# Mutating a nanobody against Stomatobaculum RecX

The surface that the binder covers on the Stomatobaculum regulatory protein RecX is mostly helical, with a small contribution from loops, and it mixes charged, polar and hydrophobic side chains. The binder is a 117-residue nanobody (VHH). Nothing here is measured in a laboratory: every structure and every effect on binding comes from computation.

Target sequence, possibly a single domain of the protein: MIITEILPLGAKKSKVLTDEDFAFSLYRGEVKKMELEVGRELTADFLQTELYPLLIRRSRERLLYLLKQRDYTEAELKRKFREGFYPEEIAELALDYGRKLHYVDDRRVAETYIRTRSGEKSARYLKTALLNRGLDKELIEELLEEEAPDETAQICRELKKRHYAADLEKKEEQRIFAALLRKGYSYSAIRDAICTFTCDNS

Starting nanobody: EVQLVESGGGLVQTGGSLRLSCTASGSISSFHLIGWYRQVPGTQYELVAGIVLGNRKRYEDSVKGRFTISRDNAKNTLYLQMNSLKPEDTGMYYCAGLNPRTGRFSWGQGTQVTVSS

This is the structural model for those sequences.
Amino acid sequence: MIITEILPLGAKKSKVLTDEDFAFSLYRGEVKKMELEVGRELTADFLQTELYPLLIRRSRERLLYLLKQRDYTEAELKRKFREGFYPEEIAELALDYGRKLHYVDDRRVAETYIRTRSGEKSARYLKTALLNRGLDKELIEELLEEEAPDETAQICRELKKRHYAADLEKKEEQRIFAALLRKGYSYSAIRDAICTFTCDNS
Amino acid sequence: EVQLVESGGGLVQTGGSLRLSCTASGSISSFHLIGWYRQVPGTQYELVAGIVLGNRKRYEDSVKGRFTISRDNAKNTLYLQMNSLKPEDTGMYYCAGLNPRTGRFSWGQGTQVTVSS
Repeated sequence: MIITEILPLGAKKSKVLTDEDFAFSLYRGEVKKMELEVGRELTADFLQTELYPLLIRRSRERLLYLLKQRDYTEAELKRKFREGFYPEEIAELALDYGRKLHYVDDRRVAETYIRTRSGEKSARYLKTALLNRGLDKELIEELLEEEAPDETAQICRELKKRHYAADLEKKEEQRIFAALLRKGYSYSAIRDAICTFTCDNS
Repeated sequence: EVQLVESGGGLVQTGGSLRLSCTASGSISSFHLIGWYRQVPGTQYELVAGIVLGNRKRYEDSVKGRFTISRDNAKNTLYLQMNSLKPEDTGMYYCAGLNPRTGRFSWGQGTQVTVSS
């Protein structure tokens, strides 16, 4: 394994490319201290005793730094490691460390996301958002069955805000229906909520 | 504390075989960079074979095709199968790995391998 390129990675780090399918990043001071330069051979001994121990430590520090900023899914953390030029196997060790200490927990991230937004967001919105964050579809569906948003209450609040009434002009009623559909509510949920709203407010 | 204990060294003729074993007092699977190292008299330690992350195996060039590293997590043991031994393979062989709790390598006591002409 021979270093082929050393390129900037942001303001403080360098990415190091090799003639194999292996790349990593280090701070510029570390690159200099370890005498990493184009054409240098990375021996198995150097990798095992010098480079990998450092990368394991740096990846763990990166994981903890990221998790202090916000909740991340495992998929999001993998992307962050890839963008930062952490070798996949090094990143996997950091994620395993985080899973074992319960710092990385996709179920908890999904539960917190649903719980904090279920008063304002439809089930369809929540499912789409969590799928886009890389969470498992079956996990999302399980959690939404356990803590389903009260969509009738959500729609009723929106109807009140929009001054819905049973005697609205058909064009105006259709406009409100379309707005609720865009928020992710089903036709049947909207119709049922309208029935509840008009019965309770009459 | 996890301790590493080597065994299986000895005297063997050129072309012979030996199987080294390394047993951990705790879990061998807890080590991130477990491997075999040797010291030839008058030299520094060098990696012979290692298991890097996710069971990826690495070998020193001079032993490729002759030596095989393996890990048996159920028996809590790391192995080095040494075939087609040469006098140049003579040395003290150590089991070592990165202890994730201390952040330092843990080393065994070593086992002597001597290959006669």

Residues are numbered sequentially along each chain, not by an antibody scheme. All mutations are in the binder, and each trial is built on and compared with the working design, the best one so far. The starting nanobody has no reliably predicted position on the target.

## Trial 1: L53N

A first look at L53N predicts weaker binding. The mutation replaces a hydrophobic CDR2 side chain with a polar amide. Neither version docks convincingly, so no contact accounts for the drop, and the starting sequence remains the working design.

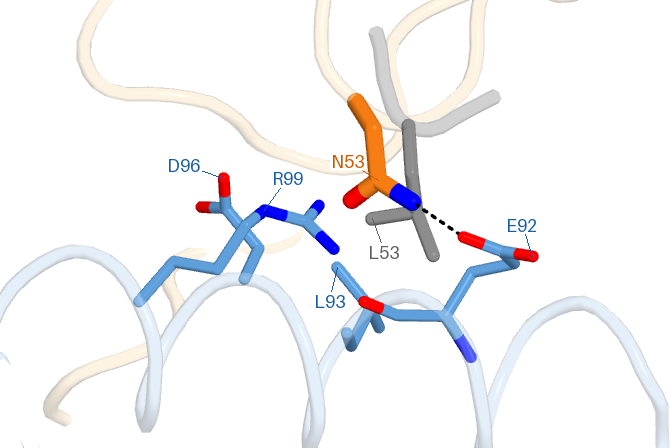
L53N near target E92, L93, D96 and R99, with the old binder laid onto the new pose; in the close-ups the old side chain is gray, the new one orange and target residues blue. These views use one predicted model apiece and draw its polar contacts as dashes; the text follows the consensus of the predictions, so the two can differ.

## Trial 2: L33Y

The L33Y variant looks like a poorer binder than the working design in the prediction. Tyrosine puts a larger, hydroxyl-bearing ring into CDR1, but the pose is uncertain with either residue and offers no explanation. L33 stays.

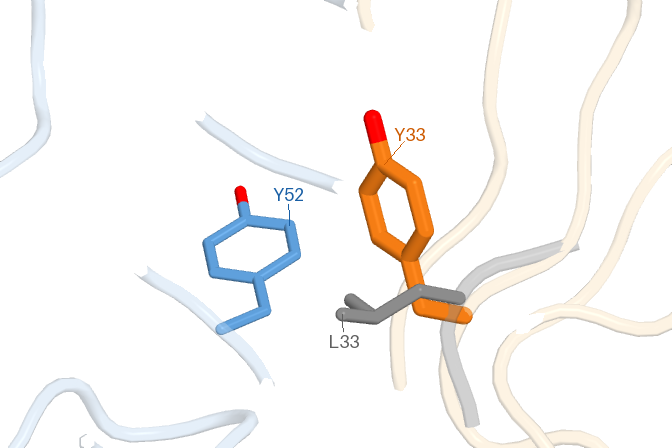
L33Y near target Y52, with the old binder laid onto the new pose.

## Trial 3: V52M and R58F

When V52M and R58F are applied, binding is expected to weaken. Both are in CDR2, where one lengthens a hydrophobic side chain and the other trades a positive charge for a ring. There is still no dependable pose to interpret, and both are dropped.

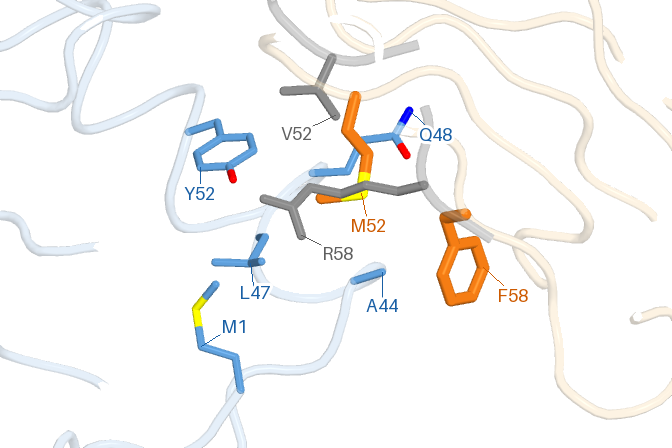
V52M and R58F with target M1, A44, L47, Q48 and Y52.

## Trial 4: I34V and L98P

I34V with L98P appears to hurt predicted binding. Valine shortens a CDR1 side chain, while proline restricts the CDR3 backbone. The complex is poorly defined before and after, leaving the cause open, and neither mutation is kept.

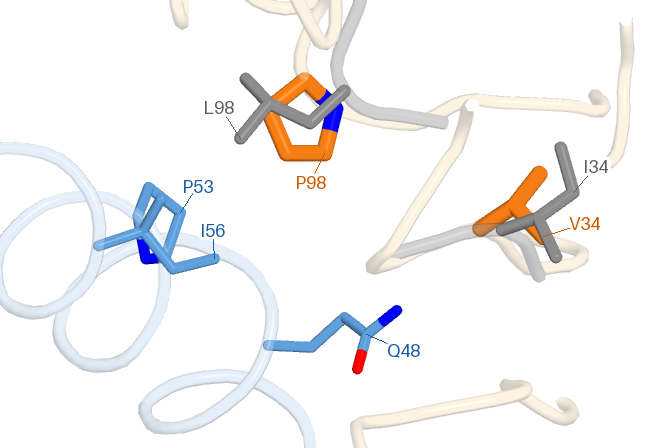
L98P and I34V with target Q48, P53 and I56.

## Trial 5: N55R

The N55R variant is modelled as neither a better nor a worse binder than the working design. A long, positive side chain at this CDR2 position leaves the placement as uncertain as before, and N55 is retained.

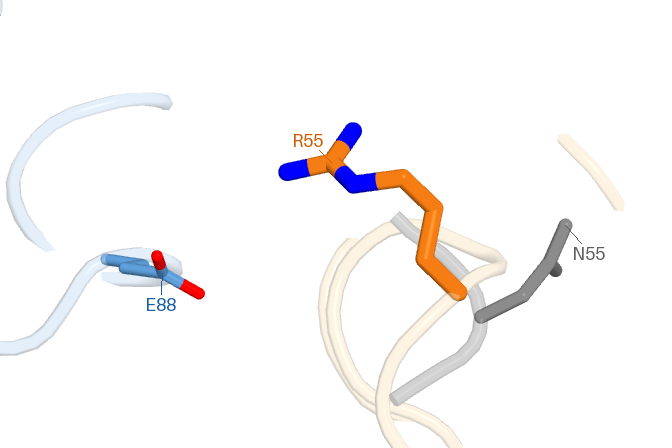
N55R near target E88, with the old binder laid onto the new pose.

## Trial 6: I34M

With I34M in place, predicted binding strengthens. The nanobody now takes a defined pose, in which the backbone of its CDR1 residue M34 hydrogen-bonds to target Q48. That bond does not use the side chain, which in nanobodies usually points into the core. Methionine may therefore act indirectly, by adjusting how CDR1 sits. This variant becomes the working design.

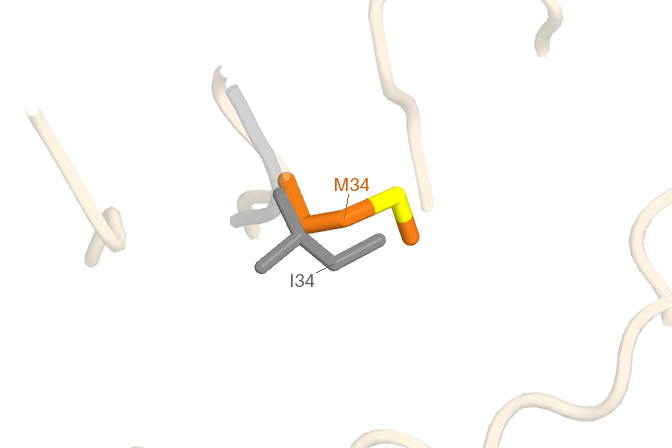
I34M, with no target residue close enough to be drawn.

## Trial 7: L33F and G35P

L33F with G35P is predicted to hurt binding severely. In the working design, binder L33 lies against target Q48, Y52, P53 and I56 and makes a backbone hydrogen bond to Q48, which binder G35 only grazes. The variant has no reliable pose. A bulkier ring could crowd this patch, or proline could distort the CDR1 backbone, and the trial cannot separate the two. Both are discarded.

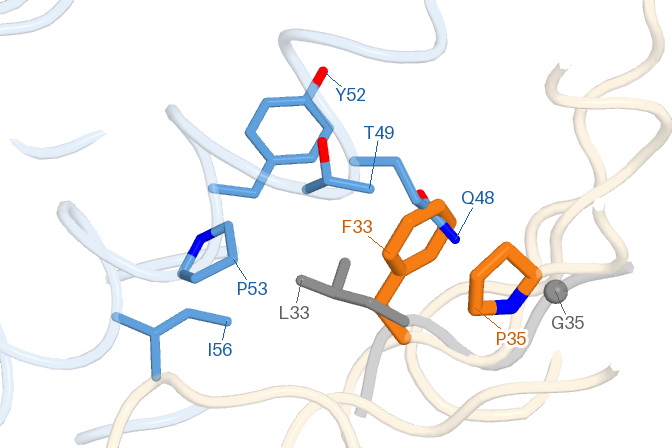
L33F and G35P with target Q48, T49, Y52, P53 and I56, the variant laid onto the earlier design's pose.

## Trial 8: R56S

The R56S variant looks like a far poorer binder in the prediction. Binder R56, in CDR2, forms a salt bridge with target E89, and serine has neither the charge nor the reach to replace it. The defined pose disappears with this single mutation, which suggests that the ion pair helps anchor the nanobody. R56 stays.

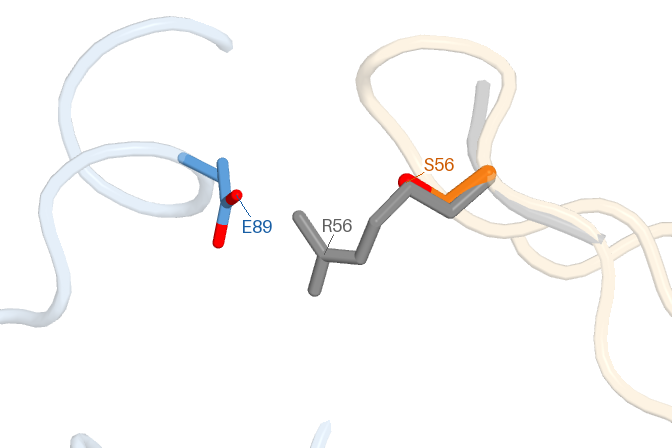
R56S near target E89, with the variant laid onto the earlier design's pose.

## Trial 9: R58W and F105W

When R58W and F105W are applied, the computed interaction strengthens greatly. In CDR2, R58 only brushes target A44, L47 and Y52, whereas W58 packs against these residues and Q48, and hydrogen-bonds to Q48. Tryptophan plausibly suits the site because it offers both a broad nonpolar face and a hydrogen-bond donor. In CDR3, F105 rests on target T49 and P53, while W105 rests on Q48.

The surrounding interface also shifts. Binder V52, L53 and R56 gain packing on target E89, L93 and F22, respectively. Binder L33 loses its backbone bond to target Q48 and its packing on I56, and binder Y37 leaves target T49. Neither tryptophan is tested alone, so the gain belongs to the pair, and both enter the working design.

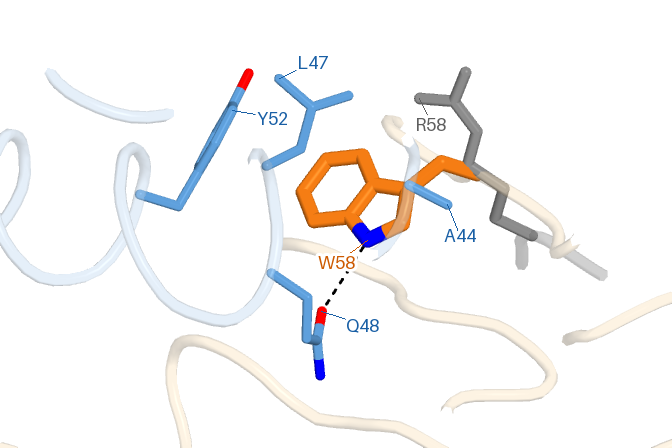
R58W with target A44, L47, Q48 and Y52.

## Trial 10: Y59F and P100A

Y59F with P100A seems neutral for predicted binding. Binder position 59, in CDR2, only skims target A44 with or without its hydroxyl. In CDR3, A100 keeps the backbone hydrogen bond that P100 makes to target R60 but gives up proline's packing on it. These small differences fit the unchanged outcome, and the pair is not adopted.

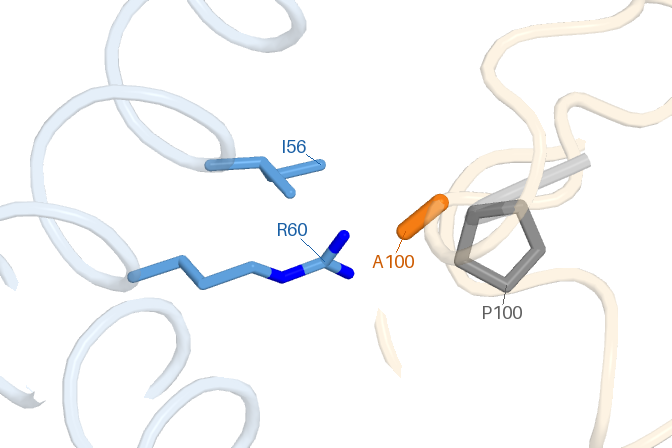
P100A with target I56 and R60.

## Trial 11: P100A and G103D

The P100A and G103D variant is modelled as a better binder than the working design. A100 again keeps the backbone bond to target R60 without the packing. Nearby in CDR3, G103 has no lasting contact with the target, whereas D103 forms a salt bridge with R60. Elsewhere, binder L33 loses its packing on target Y52. The new charge pair is a plausible reason for the gain, although G103D is not tested alone. Both mutations are carried forward.

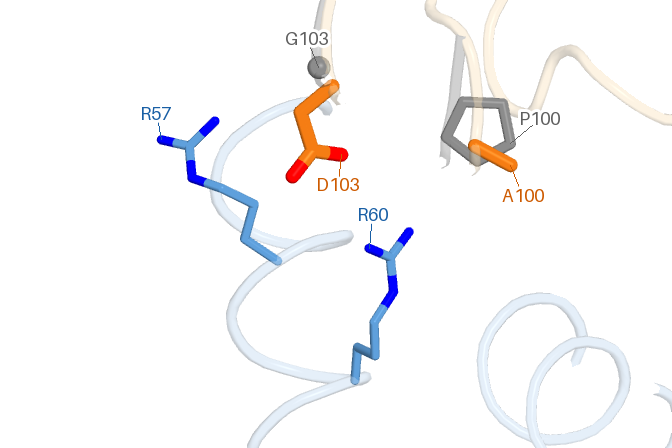
P100A and G103D with target R57 and R60.

## Trial 12: R56H and Y59K

Once R56H and Y59K are introduced, binding is expected to weaken sharply. Binder R56 packs on target F22 and E89 and pairs with the charge of E89, but the shorter, mostly neutral histidine holds no stable contact. K59 likewise loses the faint touch of Y59 on target A44. Binder W58 comes off target L47, while binder L33 regains target Y52. The loss is consistent with R56S, though lysine may share the responsibility. Neither mutation is kept.

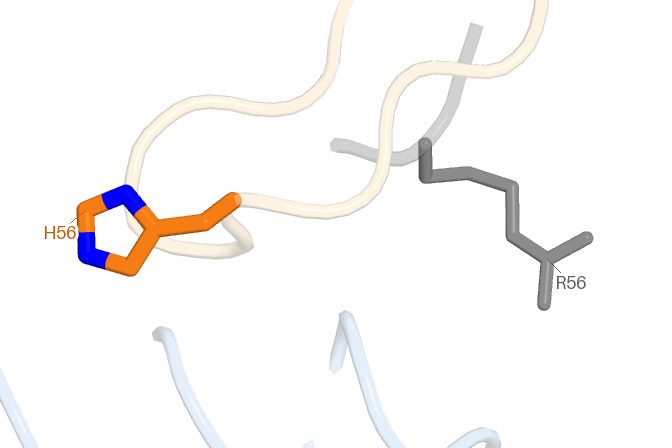
R56H, with the old binder laid onto the new pose and no target residue close enough to be drawn.

## Trial 13: L33F and I51L

L33F with I51L appears very damaging to predicted binding. The nanobody adopts a different pose: where binder L33 packs on target Q48 and P53, F33 lies on target L101 and Y103. In CDR2, the light contact between I51 and target Q48 vanishes with leucine. Every variant with a ring at position 33 has fared worse, hinting that leucine fits better, but I51L may also contribute. The working design is unchanged.

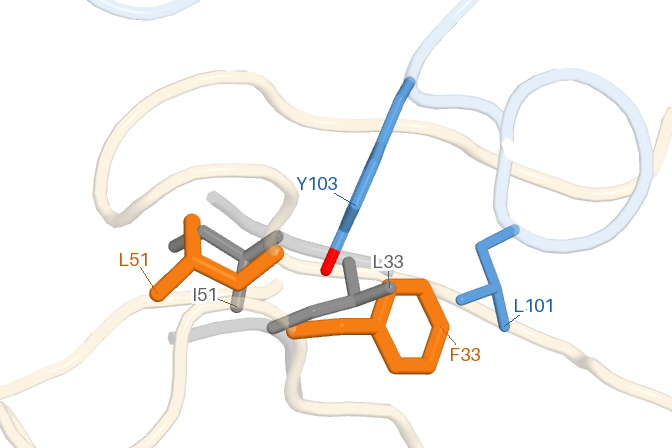
L33F and I51L with target L101 and Y103, the old binder laid onto the new pose.

## Trial 14: G50Y and W105Q

The G50Y and W105Q variant looks like a much weaker binder in the model. Binder G50 in CDR2 and W105 in CDR3 both touch target Q48 only lightly in the working design, and the variant has no dependable pose. Such slight contacts do not explain the loss by themselves. Tyrosine may need room that glycine leaves free, or tryptophan may support the shape of CDR3. Both mutations are dropped.

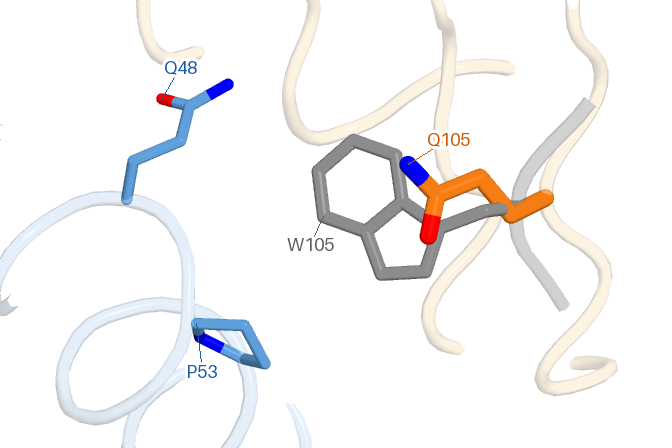
W105Q with target Q48 and P53, the variant laid onto the earlier design's pose.

## Trial 15: H32N and N99L

When H32N and N99L are applied, predicted binding strengthens. In CDR1, N32 packs on target I56 and L93 just as H32 does. In CDR3, neither N99 nor L99 holds a steady contact with the target. The contacts therefore do not explain the improvement, and neither mutation can be singled out. Both join the working design.

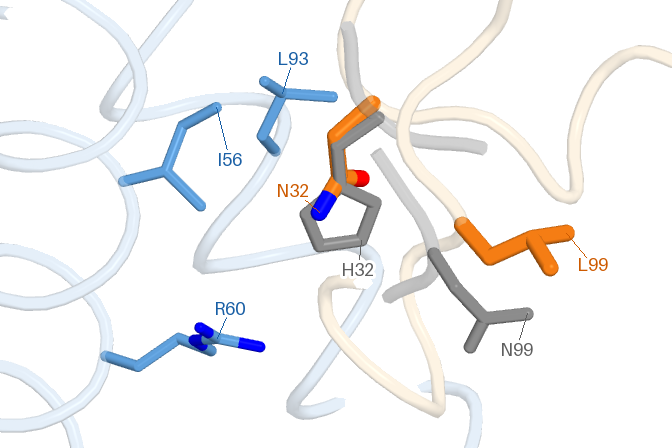
H32N and N99L with target I56, R60 and L93.

## Trial 16: G35F and L98F

G35F with L98F is predicted to hurt binding badly. Binder G35 in CDR1 lightly touches target Q48, and binder L98 in CDR3 lightly touches target I56. With both rings present, the nanobody can no longer be placed reliably. A light contact need not mean spare room, and crowding at either position is a possible cause. The pair is discarded.

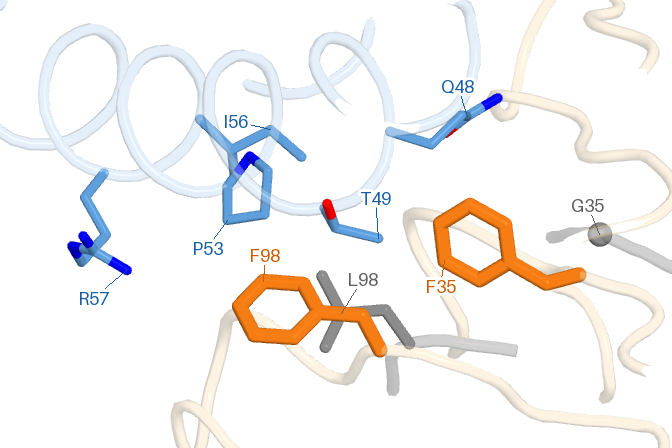
L98F and G35F with target Q48, T49, P53, I56 and R57.

## Trial 17: G50H and L98I

The G50H and L98I variant is modelled as a far worse binder than the working design. The glancing contacts of binder G50 with target Q48 and binder L98 with target I56 give way to an undefined pose. As with G50Y, a ring replaces glycine and may not fit, although isoleucine's branching close to the CDR3 backbone could also matter. Neither is retained.

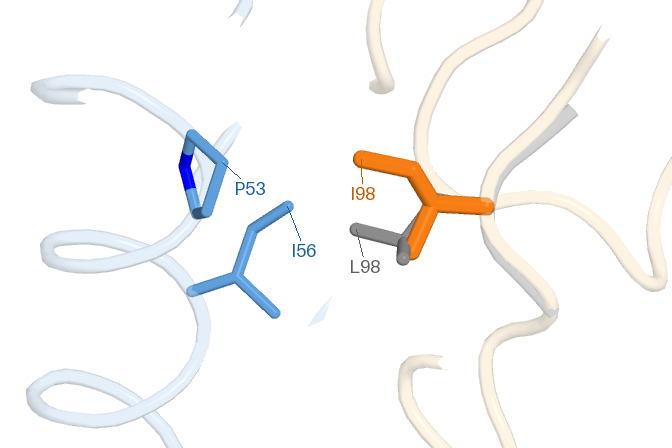
L98I with target P53 and I56, the variant laid onto the earlier design's pose.

## The final design

The best design is the one from trial 15, carrying H32N, I34M, R58W, N99L, P100A, G103D and F105W. Its modelled interface is well defined, and it is predicted to bind far better than the starting nanobody.

Final sequence: EVQLVESGGGLVQTGGSLRLSCTASGSISSFNLMGWYRQVPGTQYELVAGIVLGNRKWYEDSVKGRFTISRDNAKNTLYLQMNSLKPEDTGMYYCAGLLARTDRWSWGQGTQVTVSS

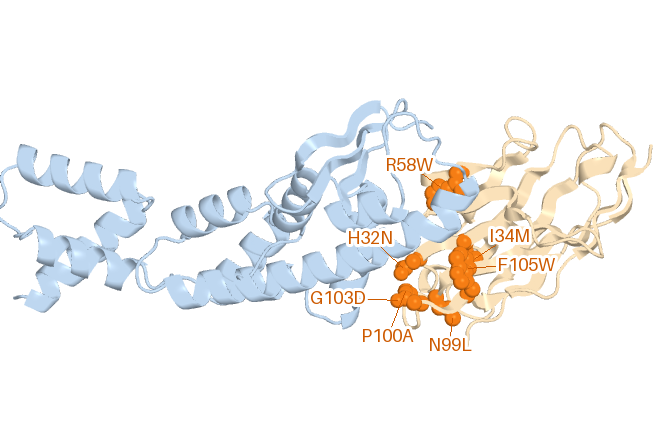
The whole final complex, with the target in pale blue, the binder in pale orange and the side chains that differ from the start as orange spheres.

## What this target wants from a binder

The predictions favor a binder that covers the helical patch around target Q48 and Y52 with mostly nonpolar side chains and hydrogen-bonds to Q48. Tryptophan at binder position 58 does both. Binder L33 packs on target Q48 and P53, while in the binder's framework L47 packs on target A44 and Q48, and Y37 hydrogen-bonds to Q48. Binder V52 and L53 extend the packing toward target E89 and L93, and binder N32 covers target I56 and L93.

The predictions also favor complementary charges. Arginine at binder position 56 pairs with target E89 and lies against F22 and Y52, and both variants lacking it fare far worse. Aspartate at binder position 103 pairs with target R60, supported by a backbone hydrogen bond from binder position 100. Behind the contact surface, methionine is preferred to isoleucine at binder position 34. Binder D61 sits near the like charge of target E41, a possible liability that no trial tests.

The modelled results argue against shortening or neutralizing binder R56, placing an aromatic ring at position 33, or putting asparagine at position 53. They also favor keeping binder G35, G50 and L98, although these are only ever changed alongside another mutation, so their individual importance remains an inference.